Engineer: How does a minibinder grip a site where nonpolar side chains sit among charges and exposed loop backbone? The target is pyridoxamine 5'-phosphate oxidase from Brevundimonas.

Target sequence: MSSTSRTTPIHGGAVAAILKLLDSQKLMTLAVNRADGRPQAATLGYLNDGLNLYFVTGRDSEKLKNLTADPRVGVAVRGVGEEGEAVGVSIDGRAEEVTDGDEVKRVNDLIIKRAPEVSPWAPGGDAVAVVKVVPEEIEAVAVIDGRSRAQTFSIGDADDLVKGLSYEPSAVARLF

Starting binder: SKEYFIKSDAMPKELLKAAKESKTKAEAERIMLAIAKKNLKDPEDYELFKRRFDFIYDVFVQMAH

In silico complex, binder last:
Amino acid sequence: MSSTSRTTPIHGGAVAAILKLLDSQKLMTLAVNRADGRPQAATLGYLNDGLNLYFVTGRDSEKLKNLTADPRVGVAVRGVGEEGEAVGVSIDGRAEEVTDGDEVKRVNDLIIKRAPEVSPWAPGGDAVAVVKVVPEEIEAVAVIDGRSRAQTFSIGDADDLVKGLSYEPSAVARLF
Amino acid sequence: SKEYFIKSDAMPKELLKAAKESKTKAEAERIMLAIAKKNLKDPEDYELFKRRFDFIYDVFVQMAH
Repeated sequence: MSSTSRTTPIHGGAVAAILKLLDSQKLMTLAVNRADGRPQAATLGYLNDGLNLYFVTGRDSEKLKNLTADPRVGVAVRGVGEEGEAVGVSIDGRAEEVTDGDEVKRVNDLIIKRAPEVSPWAPGGDAVAVVKVVPEEIEAVAVIDGRSRAQTFSIGDADDLVKGLSYEPSAVARLF
Repeated sequence: SKEYFIKSDAMPKELLKAAKESKTKAEAERIMLAIAKKNLKDPEDYELFKRRFDFIYDVFVQMAH
């Protein structure tokens, strides 16, 4: 990235542009902290519900062990260069296993409907865990007139942001 | 089209183990197809598993680690 601007509270136009990217992509790169501080990175299928992300992992996985010990995670999602879409986002967030049965069921229904690439099986029981990533900061990158631009947003309550969204997703220029 | 999802917990455990422990994808495929054939009673479900094996394998490898 050739430039970075100051962190600013996220606004509706930025939410819409970021959602357009997240809705259109299927894979994220997830980074978690190992106990010794060495990162673990993996590319996984994800589902977004607003700005919150969900993925699944085996209950005996190193990923689940690591994020349970330290919930701070990084996420990257790369776009394909569609007009009006950010080319990528970098997310600083916190990850936690979803234990509420109604939330697990809702996520399973969304996987079946929207994102079967997240899991070919409905997660449940004692083999596979559902994990929620709640974003705290998002850096969005776009190319405007041949130049890369970046903006970092602080995220408040991600659920409240999408409930209030009234703007149509706009050209990526609204990120700046 | 609608994707298939399996309700049984026993099958994901066996698939996770096979994906994690096999030395090659070909070895994993033989084991995972055998697990699927044993556990999937509906022939359409087994055929879907076979058709989507490459995707299923990638997901289970990622989930296992």

Analyst: Every structure and outcome here is computed, with no measurement behind it. Mutated residues are always the binder's, and the partners they touch are the target's.

Engineer: What about arginine in place of Lys20, tryptophan in place of Phe55 and methionine in place of Ala64?

Analyst: Phe55 rests against target Glu117, while Lys20 grazes Asp60 and Ala64 grazes Ser61. This step ranks far worse. No reliable binding arrangement emerges, so contacts cannot explain why.

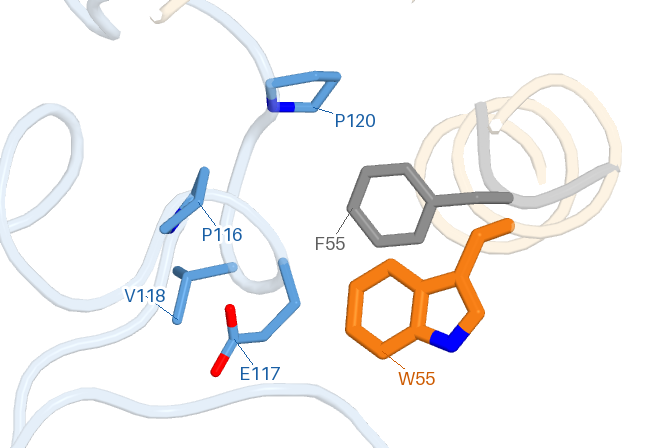
Tryptophan in place of Phe55 near target Glu117 and Val118, with the old side chain gray, the new orange and target residues blue. Dashes in these pictures mark polar contacts in a single prediction; the text goes by what most predictions agree on, which may be fewer bonds.

Engineer: And alanine in place of Pro12, with glutamate in place of Gln62?

Analyst: Pro12 brushes target Trp121, Ala127 and Val128; Gln62 contacts Leu44 and hydrogen-bonds through its backbone to Lys63. The modelled interface improves, making this the working design. Glutamate keeps both contacts and adds a salt bridge to Lys63, a plausible cause, though alanine may contribute.

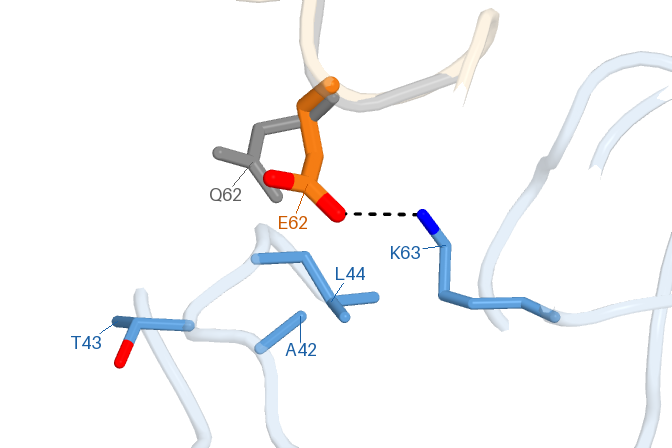
Glutamate in place of Gln62, near target Leu44 and Lys63.

Engineer: Serine in place of Lys13 and valine in place of Met63?

Analyst: Lys13 lies against target Asp126 and Ala127; Met63 nestles among Val56, Thr57, Trp121 and Val128. The calculation strongly disfavors the pair. Serine only skims Ala127, and valine loses Val56 and a hydrogen bond to Thr57. Either may be too short.

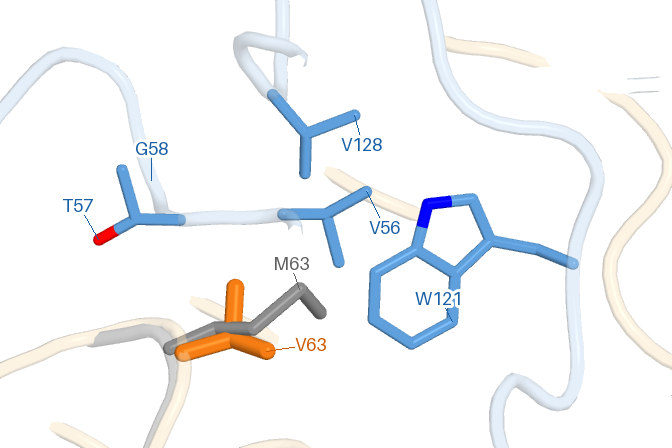
Valine in place of Met63, near target Val56, Thr57 and Val128.

Engineer: What of arginine in place of Ile6, with leucine in place of both Ile56 and Phe60?

Analyst: Ile6 contacts target Pro120 and Trp121; Ile56 grazes the former, Phe60 the latter. This ranks far better and becomes the working design. Leu56 meets Val118, Arg6 touches little, and Leu60 has no steady partner. Binder Tyr4 gains Pro116 and binder Phe5 hydrogen-bonds to Ser119, although the bridge to target Lys63 disappears. The binder's loop seems to settle better, but no single mutation can take credit.

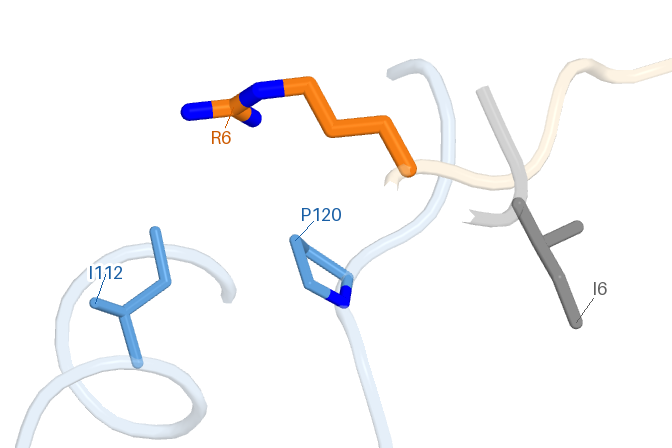
Arginine in place of Ile6 near target Ile112 and Pro120, with the old binder overlaid on the new pose.

Engineer: Methionine in place of Lys7 and alanine in place of Phe55?

Analyst: Lys7 hydrogen-bonds to the backbone of target Val118 and Ser119; Phe55 covers Glu117 and Val118. The predicted effect is negative. Methionine retains only a Trp121 contact, and alanine scarcely reaches its partners. Losing lysine's hydrogen-bond donor, the aromatic ring or both is the likely cost.

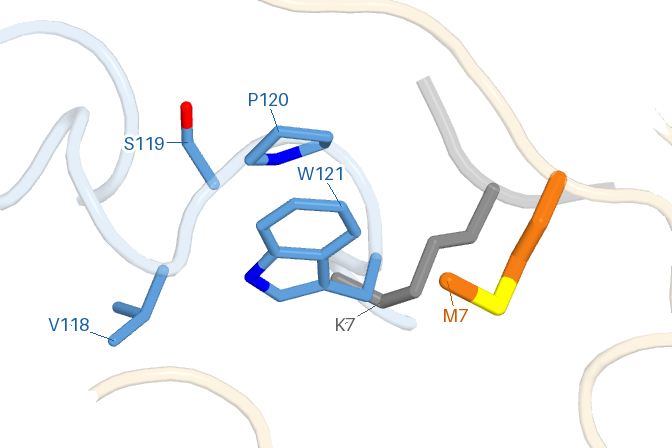
Methionine in place of Lys7, near target Val118, Ser119 and Trp121.

Engineer: How about valine in place of Phe55 and tryptophan in place of Leu56?

Analyst: Both originals touch target Val118, and Phe55 also meets Glu117. The modelled interface deteriorates sharply. Valine keeps Glu117 and tryptophan reaches Glu117, Pro120 and Trp121, but neither holds Val118. Binder Tyr4 also loses contacts, perhaps through crowding.

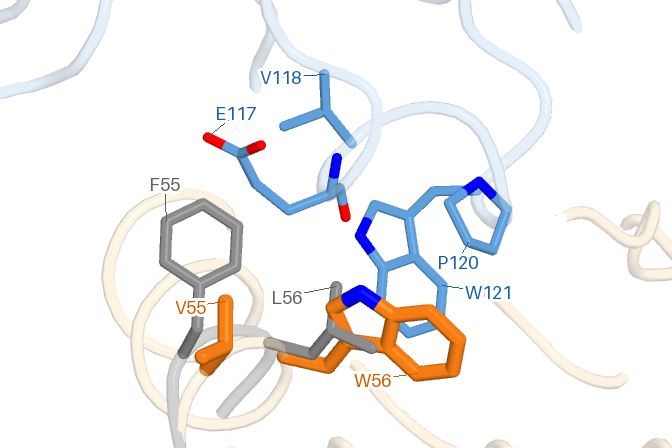
Tryptophan in place of Leu56 and valine in place of Phe55, near target Glu117 and Val118.

Engineer: Glutamate in place of Lys7 and leucine in place of Glu62?

Analyst: Lys7 bonds to target Val118 and Ser119; Glu62 lies along Thr43 and Leu44, hydrogen-bonding to Leu44's backbone. This underperforms badly in silico. Those bonds vanish, presumably because charged glutamate cannot donate to carbonyls and leucine's side chain cannot accept from an amide.

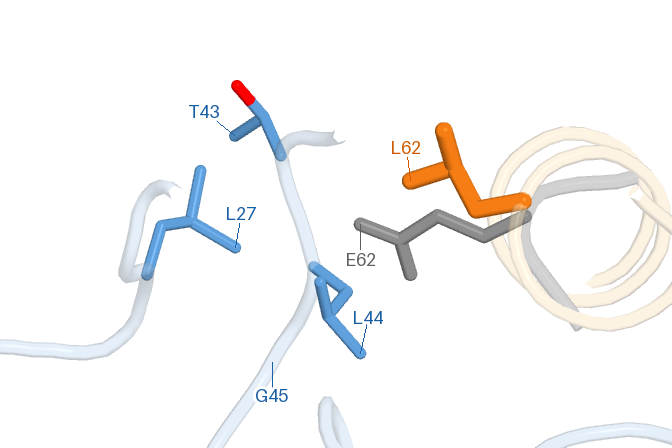
Leucine in place of binder Glu62, near target Thr43 and Leu44.

Engineer: And valine in place of Glu3, histidine in place of Arg52 and tyrosine in place of Glu62?

Analyst: Glu3 skims target Pro116 and Glu117, Arg52 bonds to Pro116's backbone, and Glu62 to Leu44's. The step is heavily disfavored by the calculation. Valine meets Glu117 and tyrosine reaches Leu27, but both hydrogen bonds go. Added packing apparently cannot compensate.

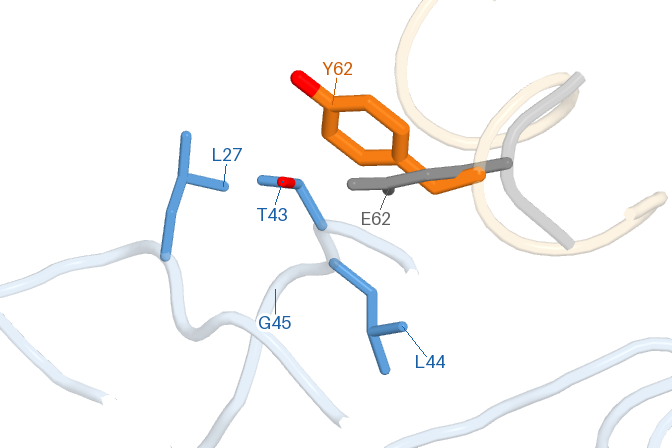
Tyrosine in place of binder Glu62, near target Leu27 and Leu44.

Engineer: Glutamine in place of Lys20, lysine in place of Arg52 and arginine in place of Glu62?

Analyst: The originals bond to target backbone at Asp60, Pro116 and Leu44, respectively. The predicted effect is strongly negative. Arg62 bonds to Thr43's backbone, but the binder shifts and those earlier bonds break, suggesting that reach and geometry matter alongside polarity.

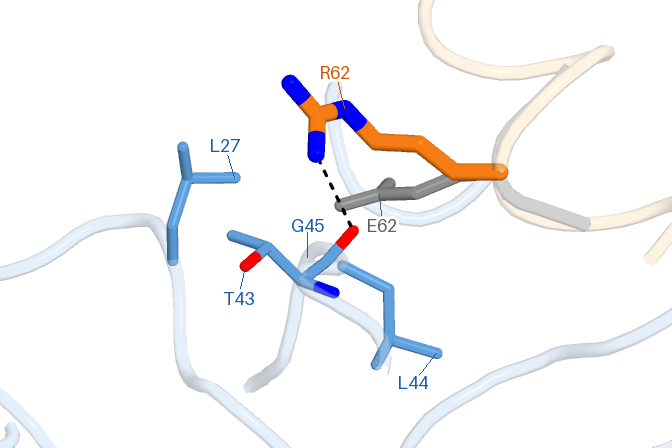
Arginine in place of binder Glu62, near target Thr43 and Leu44.

Engineer: What about valine in place of Leu16, lysine in place of Arg52 and glutamate in place of Phe55?

Analyst: Leu16 touches target Ala127; Arg52 and Phe55 both contact Glu117. It ranks far worse. Valine and glutamate find no steady partners, and lysine lacks the Pro116 bond. Target Glu117 may repel the new carboxylate.

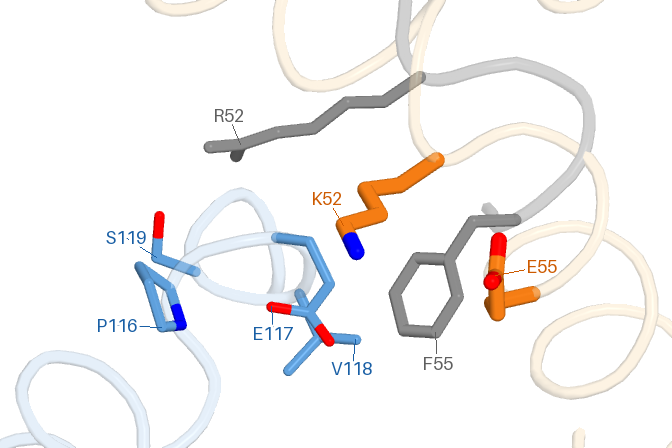
Lysine in place of Arg52 and glutamate in place of Phe55, near target Pro116 and Glu117.

Engineer: Leucine in place of Phe5 and phenylalanine in place of Ser8?

Analyst: Phe5 holds target Ser119, and Ser8 brushes Ala122. The modelled interface deteriorates greatly. Phe8 reaches Pro120 and Trp121, while Leu5 takes over Ile112, Pro116 and Ser119 from binder Tyr4, probably a poorer arrangement of the loop.

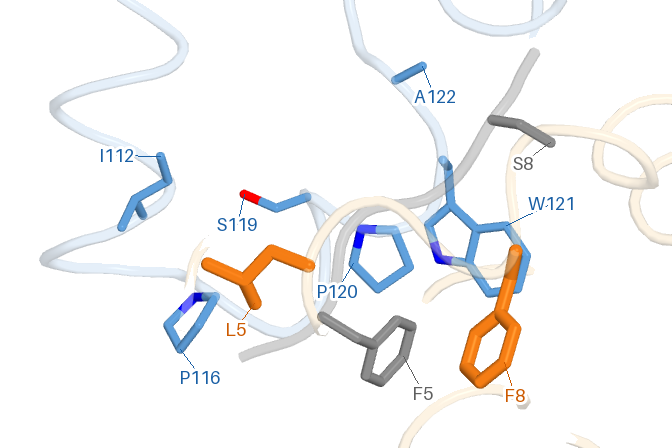
Leucine in place of Phe5 and phenylalanine in place of Ser8, near target Ser119 and Trp121.

Engineer: And leucine in place of Phe5, with isoleucine in place of both Arg6 and Ala12?

Analyst: Phe5 meets target Ser119, Arg6 grazes Ile112 and Pro120, and Ala12 skims Ala127 and Val128. This underperforms by a wide margin in silico. Both isoleucines reach Trp121, the binder moves, and its Lys7 loses the Val118 bond. Hydrophobic contact may draw the loop out of position.

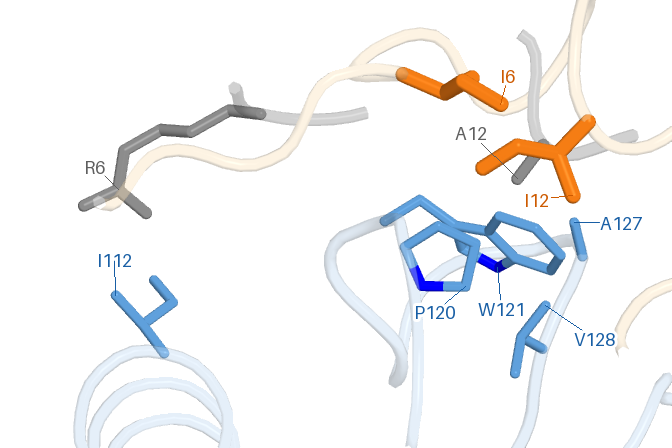
Isoleucine in place of Ala12 and Arg6, near target Trp121 and Ala127.

Engineer: Lysine in place of Phe5, phenylalanine in place of Leu16 and tyrosine in place of Glu62?

Analyst: The originals contact target Ser119, Ala127 and Leu44, respectively. The calculation strongly disfavors this step. Phe16 adds Gly58 and Val128, but lysine leaves Ser119 and tyrosine leaves Leu44, losses that probably outweigh the gain.

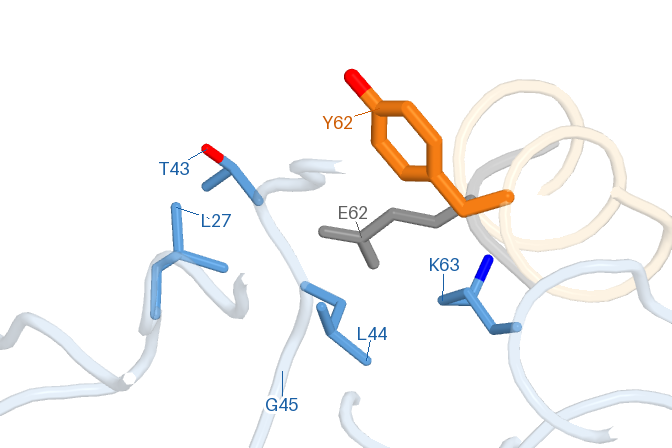
Tyrosine in place of binder Glu62, near target Leu44 and Lys63.

Engineer: How about lysine in place of Glu3 and phenylalanine in place of Leu60?

Analyst: Glu3 lightly touches target Pro116 and Glu117; Leu60 has no steady partner. The pair ranks far worse. Lys3 makes no lasting contact, Phe60 meets Trp121, and binder Phe5 loses Ser119. The restored ring may displace the loop, though the charge reversal could also matter.

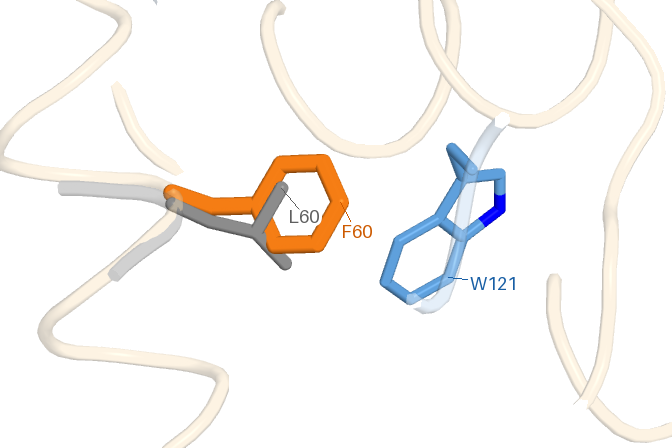
Phenylalanine in place of Leu60, near target Trp121.

Engineer: Lysine in place of Glu3, glutamine in place of Glu62 and leucine in place of His65?

Analyst: Glu3 grazes target Pro116 and Glu117, binder Glu62 bonds to Leu44, and His65 pairs backbones with the target's own Glu62. The predicted effect is sharply negative. Leucine preserves that pairing, but glutamine loses Leu44 and the binder shifts. The missing carboxylate is one possible cause.

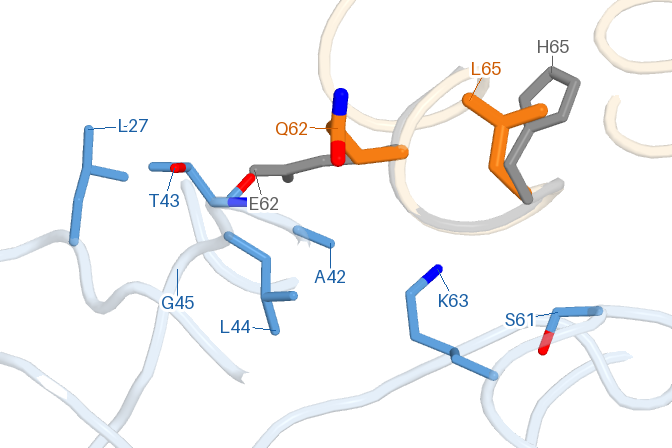
Glutamine in place of binder Glu62 and leucine in place of His65, near target Leu44 and Lys63.

Engineer: Which design ranks best overall?

Analyst: The one from step four, far above the start in predicted binding. It carries Arg6, Ala12, Leu56, Leu60 and Glu62.

Its sequence: SKEYFRKSDAMAKELLKAAKESKTKAEAERIMLAIAKKNLKDPEDYELFKRRFDFLYDVLVEMAH

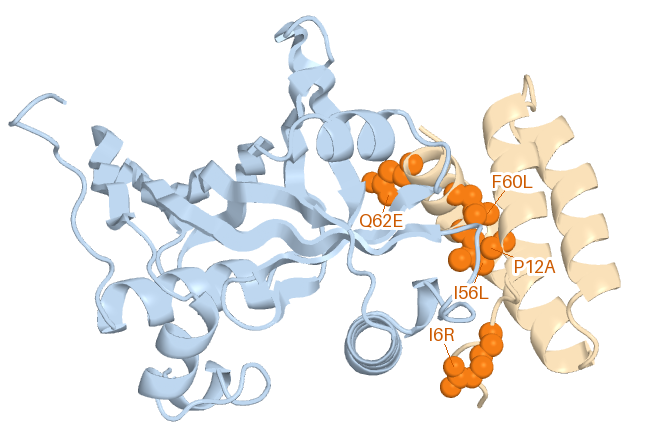
The whole complex, with target pale blue, binder pale orange and side chains that differ from the start as orange spheres.

Engineer: What does this target want from a binder?

Analyst: The predictions favor polar side chains that reach target backbone: binder Lys7 to Val118 and Ser119, Lys20 to Asp60, Arg52 to Pro116, and Glu62 to Leu44. Binder Asp9 and Lys13 engage target Asp126 and Ala127. For packing, they favor aromatic Tyr4 and Phe5 around target Ser119, hydrophobic Phe55 and Leu56 over target Val118, Leu16 against target Ala127, and a long, flexible Met63 beside target Val56.

They disfavor shortening these anchors, replacing the binder's Glu62, or adding bulk toward target Trp121, where new contacts repeatedly accompany losses in the binder's loop. Because the mutations come in groups, each single-position preference remains an inference.